The target was OBP7, an odorant-binding protein from the hoverfly Eupeodes corollae. Its binding site was a largely helical surface, where greasy and aromatic side chains lay among charged ones and a few loops. The binder was a 67-residue miniprotein with three helices.

Target sequence: MKFFIILVTLVALTAAKYELKSREEWFNIQDYCDERFKVSPEFREKHKDDKYVPKEIFRTILCYLRGLELWNDSEGFSIDKLMVGLESVKDNIKNYNAVILRQSLAQCTSDKNTEGIAPFDWAYRCFKCFTDNRYIMEAFKVATFYKEDKKDADE

Starting binder: MSDEEEKALLLAAHIFFGFHGRMPIRMSDEEIEEYIRRADEIADDPTPVAIVYRLNAEMLRRWRERQ

Folding the sequences together gives this model.
Amino acid sequence: MKFFIILVTLVALTAAKYELKSREEWFNIQDYCDERFKVSPEFREKHKDDKYVPKEIFRTILCYLRGLELWNDSEGFSIDKLMVGLESVKDNIKNYNAVILRQSLAQCTSDKNTEGIAPFDWAYRCFKCFTDNRYIMEAFKVATFYKEDKKDADE
Amino acid sequence: MSDEEEKALLLAAHIFFGFHGRMPIRMSDEEIEEYIRRADEIADDPTPVAIVYRLNAEMLRRWRERQ
Repeated sequence: MKFFIILVTLVALTAAKYELKSREEWFNIQDYCDERFKVSPEFREKHKDDKYVPKEIFRTILCYLRGLELWNDSEGFSIDKLMVGLESVKDNIKNYNAVILRQSLAQCTSDKNTEGIAPFDWAYRCFKCFTDNRYIMEAFKVATFYKEDKKDADE
Repeated sequence: MSDEEEKALLLAAHIFFGFHGRMPIRMSDEEIEEYIRRADEIADDPTPVAIVYRLNAEMLRRWRERQ
């Protein structure tokens, strides 16, 4: 059995197991969420540099997360799905270690004391925790700064 | 590239788009235009990270057209 066939098969099985969305489904989710949750240009300019994304903007982010099934109101964030995405670009993540990254994500998502907390506020708490963790944020930013990612990796 | 490989890269693109603050709500018009321009400059790069970058640029283009 050829190595290429095994690699392609493993990726396909992973995607099917987690019911990942297609390109068309993804962009339909984006289109729906962006139309539903608009903010004014003035609000965007005022808050674009805030450390934490304002809750008004997080409505859109959570809409994406729900549609992609990265977030579920009963179970919280899917660390498994987050890792599928991050591993697809792991060669570009500085100091990538899957065990440490999972543990770091779990530290933010493991608080099961959700009684009396709306799902939105629970998701927002997790999102802020990710924002405060440098190791998580270094992994999350790798593809958004294509040229800078290569520069950062060298440093 | 298979459909399943693309789905994993789309998931990566969403993680980077939503969590790192490349949401168009947090970007100036100039930043959005520069991002899209850079994505066009790398149109032929087959690496996973370049694909994710171009997927993020398409997300930005679609958002801008709805404004």

All structures and binding effects here were computed, and none was measured. Each mutant was built on the current lead, the best design up to that point, and compared with it.

## Mutant 1: L55F

Leu55, in the binder's third helix, only grazed the target's Arg23 and Phe27. Swapping it for phenylalanine did not move predicted binding, and the starting design stayed the lead. The ring grazed the same residues, so its extra bulk apparently found nothing to fill.

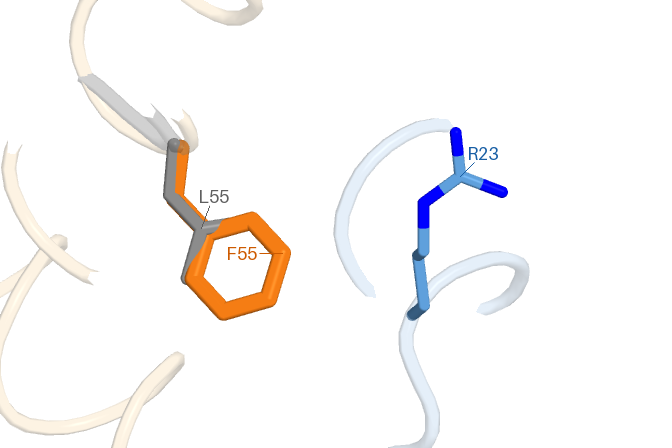
L55F beside the target's Arg23, with the old side chain in gray, the new one in orange and the target in blue. Throughout, dashed lines are the polar contacts of just the one model drawn; the text follows the consensus of the predictions, so the two can differ.

## Mutant 2: R26L/E41L/R66F

The binder's loop residue Arg26 hydrogen-bonded to the target backbone at Lys48 and Asp50, while its Glu41 and Arg66 formed salt bridges with the target's Lys147 and Asp31. R26L/E41L/R66F left the predicted hold looser and was dropped.

Leu26 lay against the target's Ile57, Leu41 had no steady partner, and Phe66 hardly reached Asp31. Trading salt bridges for greasy groups may have been the cost, though no single edit could be blamed.

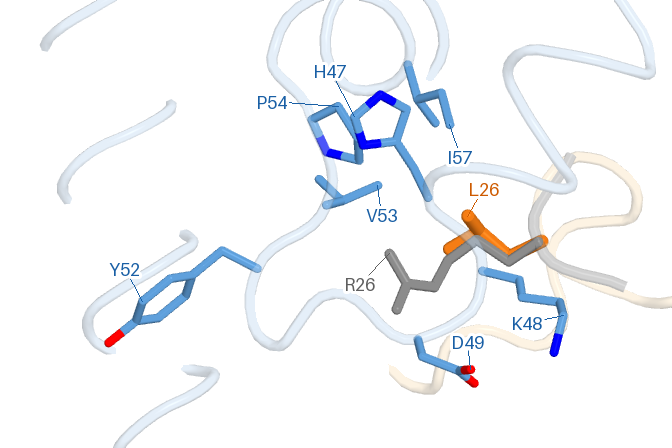
R26L near the target's Lys48, Pro54 and Ile57.

## Mutant 3: I15S/R26Y/R66M

Ile15, on the binder's first helix, nestled against the target's Leu82, Leu86 and Phe140, while Arg26 and Arg66 made the polar links just described. Engineered into the current lead, I15S/R26Y/R66M loosened predicted binding sharply and was discarded.

The mutant could not be placed on the target with confidence, leaving no contacts to interpret. A small polar serine would suit that oily patch poorly, but the other edits may have contributed.

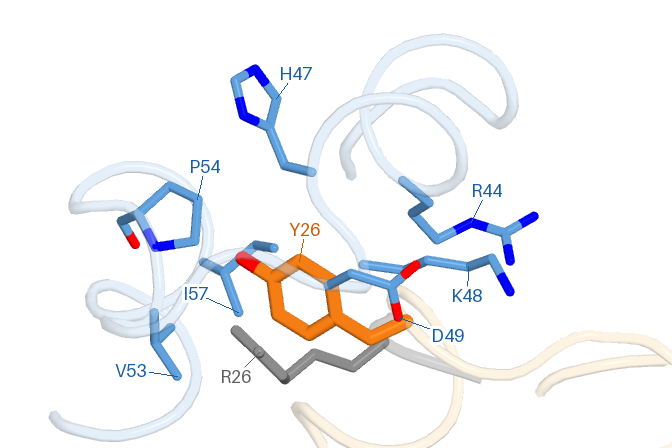
R26Y, laid onto the earlier design's pose, near the target's His47, Lys48 and Ile57.

## Mutant 4: I25Y

The binder's Ile25, in the loop after the first helix, rested on the target's Arg44 and Ile57. In the I25Y variant, predicted recognition of the target was better, and this became the current lead.

Tyrosine kept those partners and also reached the target's Val53 and Pro54. Its broad ring probably covered nonpolar surface that isoleucine was too short to reach.

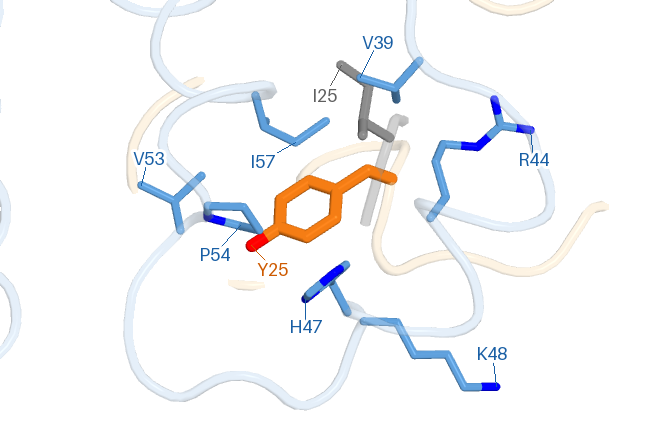
I25Y among the target's Arg44, Val53, Pro54 and Ile57.

## Mutant 5: F19Y

Phe19, on the binder's first helix, sat among the target's Phe77, Phe127, Phe130 and Phe140. In the presence of F19Y, modelled binding appeared unaffected, and the edit was not kept. Tyrosine still met Phe127 and Phe140 but lost the others. This aromatic pocket seemed to tolerate a hydroxyl without rewarding it.

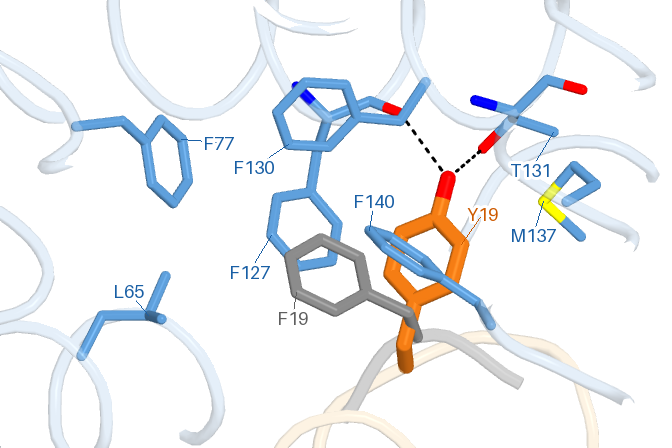
F19Y among the target's Phe77, Phe127, Phe130 and Phe140.

## Mutant 6: H14Q/R22Y/P24G

His14, on the binder's first helix, touched the target's Trp26, Tyr64, Leu65, Leu68 and Leu70. In the binder's loop, Arg22 leaned on the target's Thr144 and Pro24 had no steady partner. The H14Q/R22Y/P24G binder was predicted to bind about as strongly as the current lead, which stayed.

Gln14 kept only Trp26 and Leu68, Tyr22 still met Thr144, and Gly24 brushed the target's Arg44. The edits could have been individually neutral or could have offset one another.

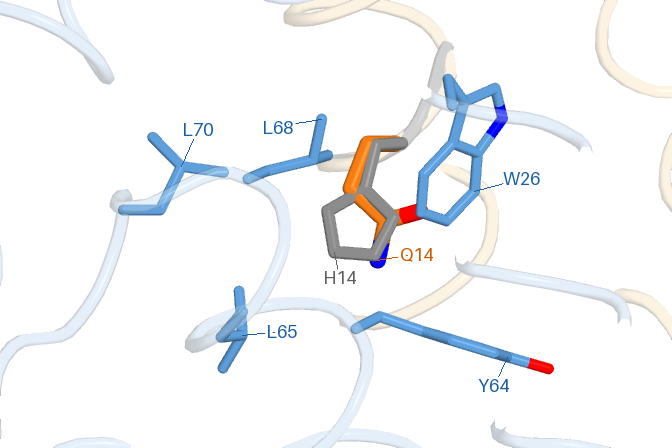
H14Q beside the target's Trp26, Tyr64 and Leu68.

## Mutant 7: E6D

Glu6, early in the binder's first helix, made only glancing contact with the target's Arg23 in the current lead. E6D did not shift predicted binding and was set aside. The shorter aspartate did form a salt bridge with Arg23, but an ion pair at the rim competes with water and may have added little.

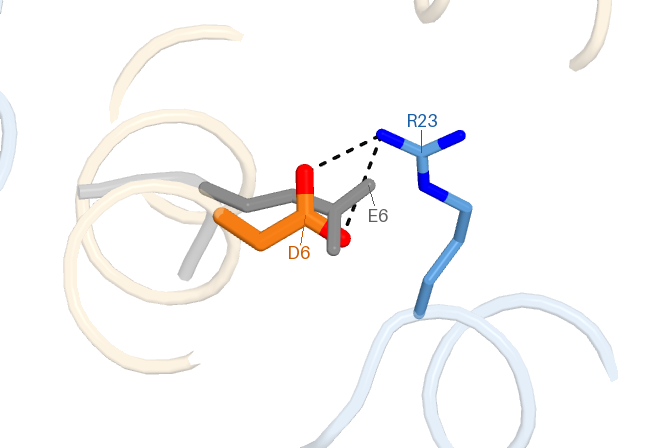
E6D beside the target's Arg23.

## Mutant 8: A50G

Ala50, in the binder's third helix, lay against the target's Tyr146. A50G left the computed hold about as it was, and the lead did not change. Glycine scarcely touched the ring, suggesting that the lost methyl group had carried little of the load.

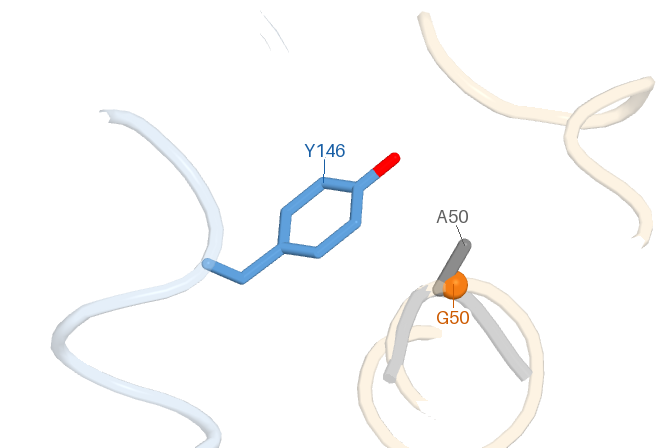
A50G beside the target's Tyr146.

## Mutant 9: P48M

Pro48, at the start of the binder's third helix, skimmed the target's Ser88 and Val89. Introduced into the current lead, P48M preserved predicted binding and was not adopted. Methionine skimmed the same residues, so its longer chain seemed to find no pocket.

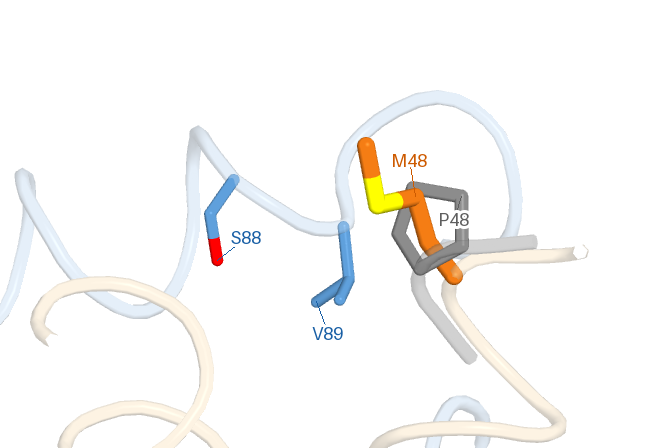
P48M near the target's Ser88 and Val89.

## Mutant 10: A8V/A12R/R26T

On the binder's first helix, Ala8 lightly touched the target's Leu20, Val84, Gly85 and Ser88, and Ala12 fitted against Gly85 and Val89. The binder's Arg26 lay on the target's Lys48 and hydrogen-bonded to the Asp50 backbone. In the A8V/A12R/R26T variant, predicted recognition was far poorer, and the edits were dropped.

The binder shifted on the target. Val8 and Arg12 both lost touch with Gly85, and Thr26 kept only the Lys48 contact. A target glycine lets a neighboring helix come very close, so larger side chains plausibly wedged the two apart, although the edits were not separated.

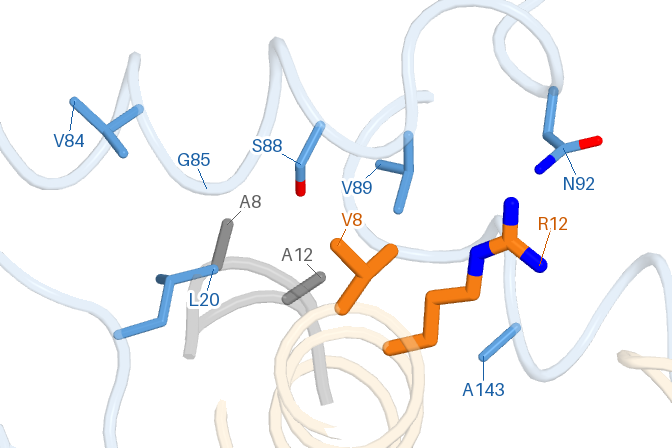
A12R and A8V facing the target's Gly85, Ser88 and Val89.

## Mutant 11: F16M/G18I/P24G

On the binder's first helix, Phe16 rested on the target's Ala143, and Gly18 barely reached its Ile61 and Phe127. Pro24 in the binder's loop had no lasting contact. With F16M/G18I/P24G present, modelled binding appeared enhanced, and all three edits passed into the current lead.

Met16 met the target's Phe140 and Val142, Ile18 settled against Tyr64, Leu65 and Phe127, and Gly24 grazed Arg44. Filling a hydrophobic gap at position 18 was an attractive explanation, and replacing glycine may also have steadied the helix. The gain, however, belonged to the set.

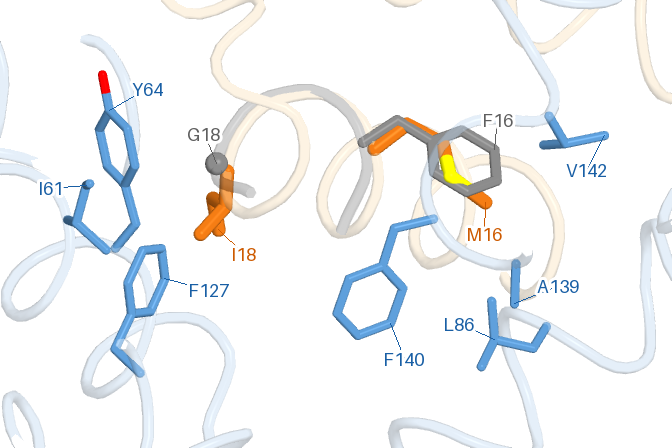
F16M and G18I near the target's Tyr64, Phe127, Phe140 and Val142.

## Mutant 12: E34M

Glu34, in the binder's second helix, had no steady contact with the target. The E34M binder was expected to bind about as strongly as the current lead and was not kept. Methionine found no partner either, as might be expected of a position outside the interface.

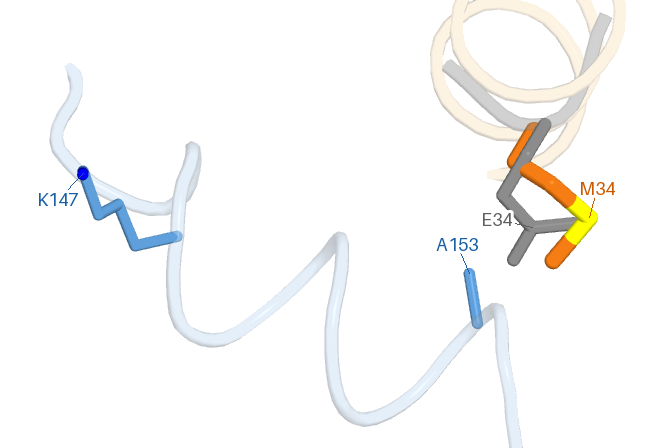
E34M with the target's Lys147 and Ala153.

## Mutant 13: E34N

The binder's unengaged Glu34 was next changed to asparagine. This did not move predicted binding, and glutamate stayed. Asparagine also made no lasting contact, so charged, greasy and neutral polar side chains all appeared interchangeable here.

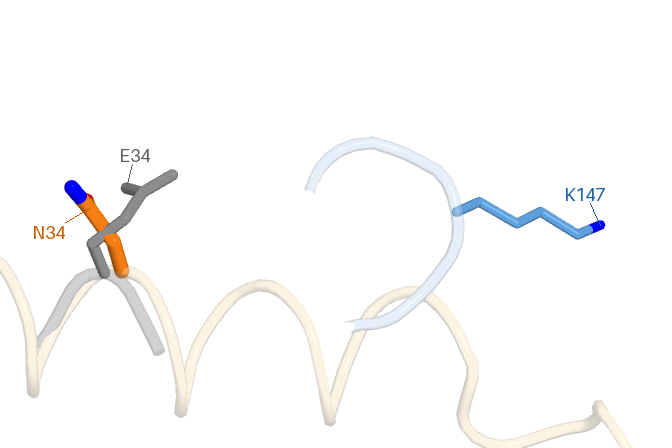
E34N with the target's Lys147.

## Mutant 14: R38M/L55N/R62Q

Arg38, in the binder's second helix, had no steady partner. On its third helix, Leu55 and Arg62 both lay on the target's Phe27, and Arg62 also paired with the target's Asp31. R38M/L55N/R62Q left the predicted hold much as it was, and the lead stood.

Met38 reached the target's Lys147, and Asn55 hydrogen-bonded to its Arg23. Gln62 touched Phe27 and Asp31 and hydrogen-bonded to the Phe27 backbone. These new contacts may have made up for the lost salt bridge.

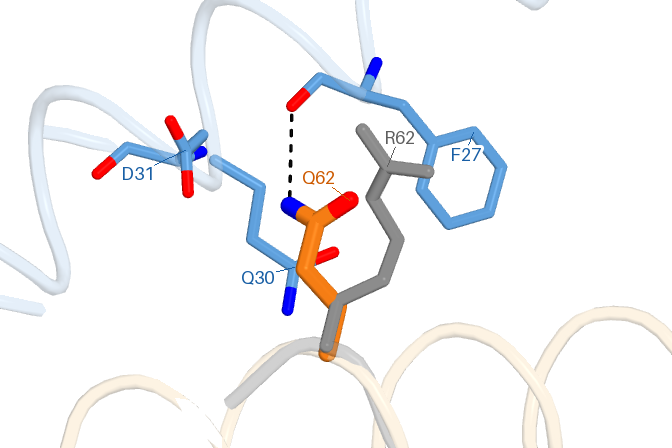
R62Q beside the target's Phe27, Gln30 and Asp31.

## Mutant 15: R26D

The binder's Arg26 lay on the target's Lys48 and hydrogen-bonded to the backbone there and at Asp50. Built into the current lead, R26D preserved computed binding and was not carried forward.

Aspartate kept the Lys48 contact without the hydrogen bonds, while the binder's Tyr25 gained one to the backbone of the target's His47. Tolerance of a charge reversal suggested that losing Arg26 did not by itself explain mutants 2, 3 and 10.

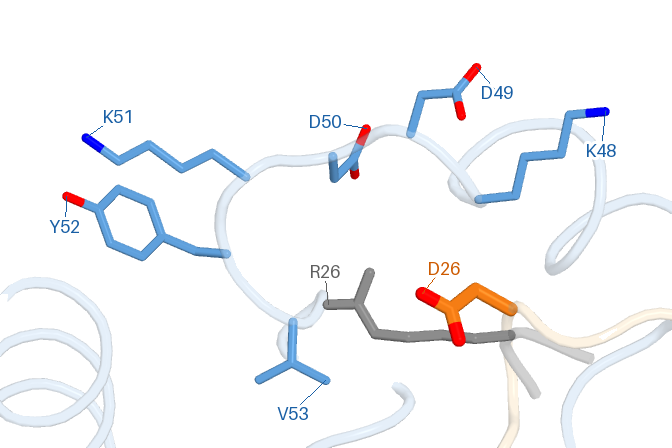
R26D beside the target's Lys48, Asp50 and Lys51.

## Mutant 16: L9I

Leu9, on the binder's first helix, leaned on the target's Ser88. In the L9I variant, predicted recognition was intact, and the lead was unchanged. Isoleucine only brushed Ser88, so close packing on this small polar residue probably mattered little.

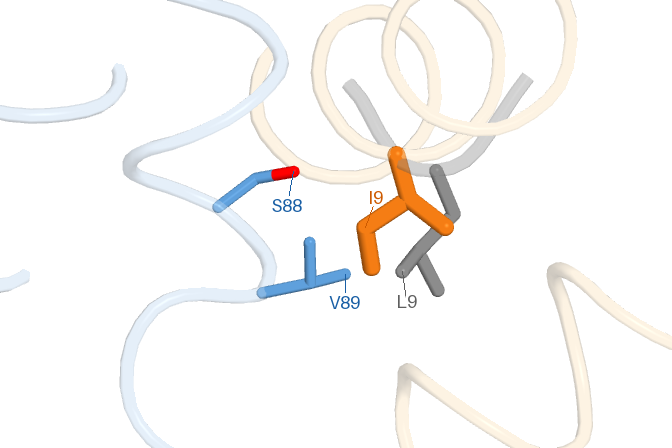
L9I near the target's Ser88 and Val89.

## Mutant 17: H14Q

In the current lead, the binder's His14 touched the target's Trp26 and Leu68. In the presence of H14Q alone, modelled binding appeared enhanced, and this mutant became the current lead.

Glutamine kept the same partners. Nearby, the binder's Leu11, Ile15 and Phe17 gained the target's Leu20, Leu86 and Trp26 respectively, while other contacts slipped away, so the contacts gave no clear explanation. A flexible side chain may have helped the helix settle. The same edit had brought no net gain in mutant 6, so its benefit may have depended on its neighbors.

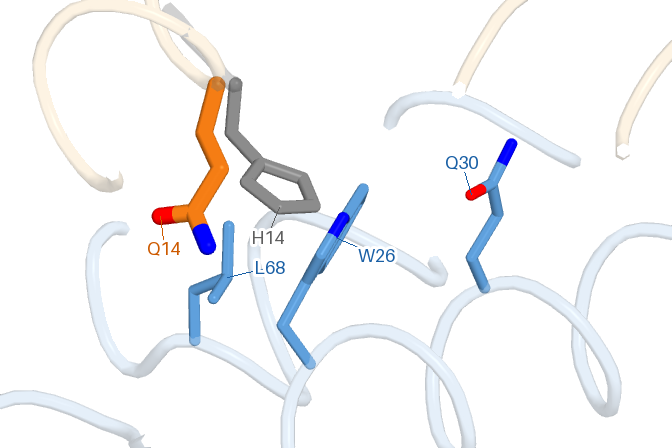
H14Q beside the target's Trp26, Gln30 and Leu68.

## Mutant 18: H20G

His20, at the end of the binder's first helix, rested on the target's Phe140 and Lys141. The H20G binder was predicted to bind about as strongly as the current lead and was not adopted. Glycine only grazed these residues, but the binder's Met16 picked up Phe140 and its Arg22 the target's Thr144, perhaps compensating.

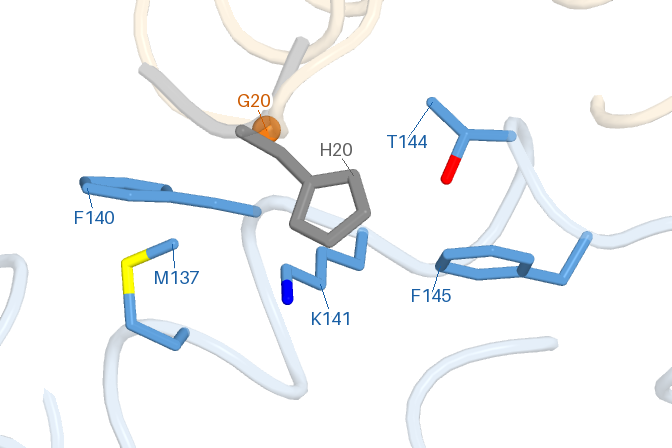
H20G near the target's Phe140, Lys141 and Thr144.

## Mutant 19: R26D

In the current lead, the binder's Arg26 lay on the target's Lys48 and hydrogen-bonded to the backbone of Lys48, Asp50 and Lys51. R26D did not move predicted binding in this setting, and arginine stayed. As before, aspartate kept only the Lys48 contact, and the binder's Tyr25 bonded to the target's His47 backbone, possibly offsetting the loss.

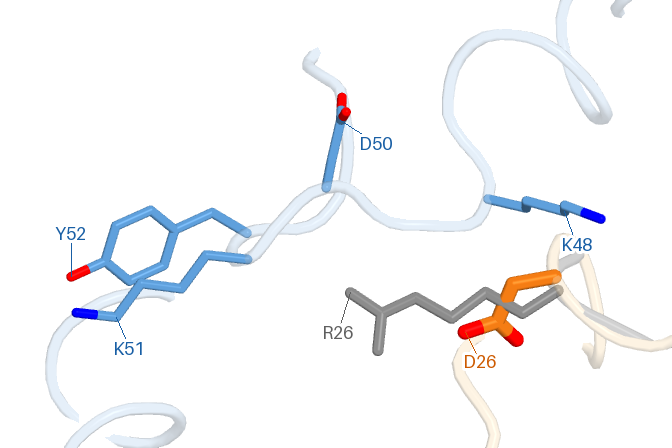
R26D beside the target's Lys48, Asp50, Lys51 and Tyr52.

## What the target wanted

The best design overall was mutant 17, carrying H14Q/F16M/G18I/P24G/I25Y. Its predicted binding was far better than that of the start, and its interface was modelled with confidence.

Final binder: MSDEEEKALLLAAQIMFIFHGRMGYRMSDEEIEEYIRRADEIADDPTPVAIVYRLNAEMLRRWRERQ

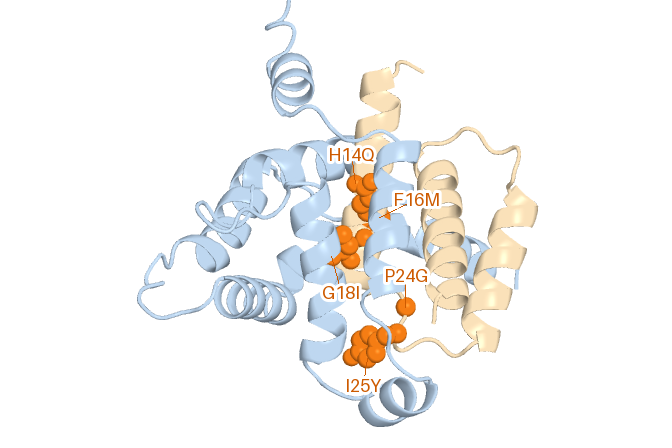
The whole final complex, with the target in pale blue, the binder in pale orange and the side chains that differ from the start as orange spheres.

The predictions favored a first helix with a close-fitting hydrophobic face. The binder's Ile15 lay on the target's Leu82, Leu86 and Phe140, its Ile18 on Ile61, Tyr64 and Leu65, and its Phe19 in the aromatic pocket around Phe127. Small alanines at binder positions 8 and 12 suited the close approach to the target's Gly85 and Ser88. Glutamine was preferred at 14 once Met16, Ile18 and Gly24 had arrived together.

In the binder's loop, a large aromatic at 25 was favored for covering the target's Arg44, Pro54 and Ile57. On the third helix, Arg62 and Arg66 paired with the target's Asp31, though neither was tested alone. The substitutions tried singly at binder positions 6, 9, 20, 26, 34, 48, 50 and 55 made little predicted difference.

The changes to avoid were seen only in combinations: bulk at binder positions 8 and 12, a small polar residue at 15, and greasy replacements for several charged contacts at once. Overall, the predictions favored covering the target's nonpolar surface more fully while leaving the first helix room to sit close.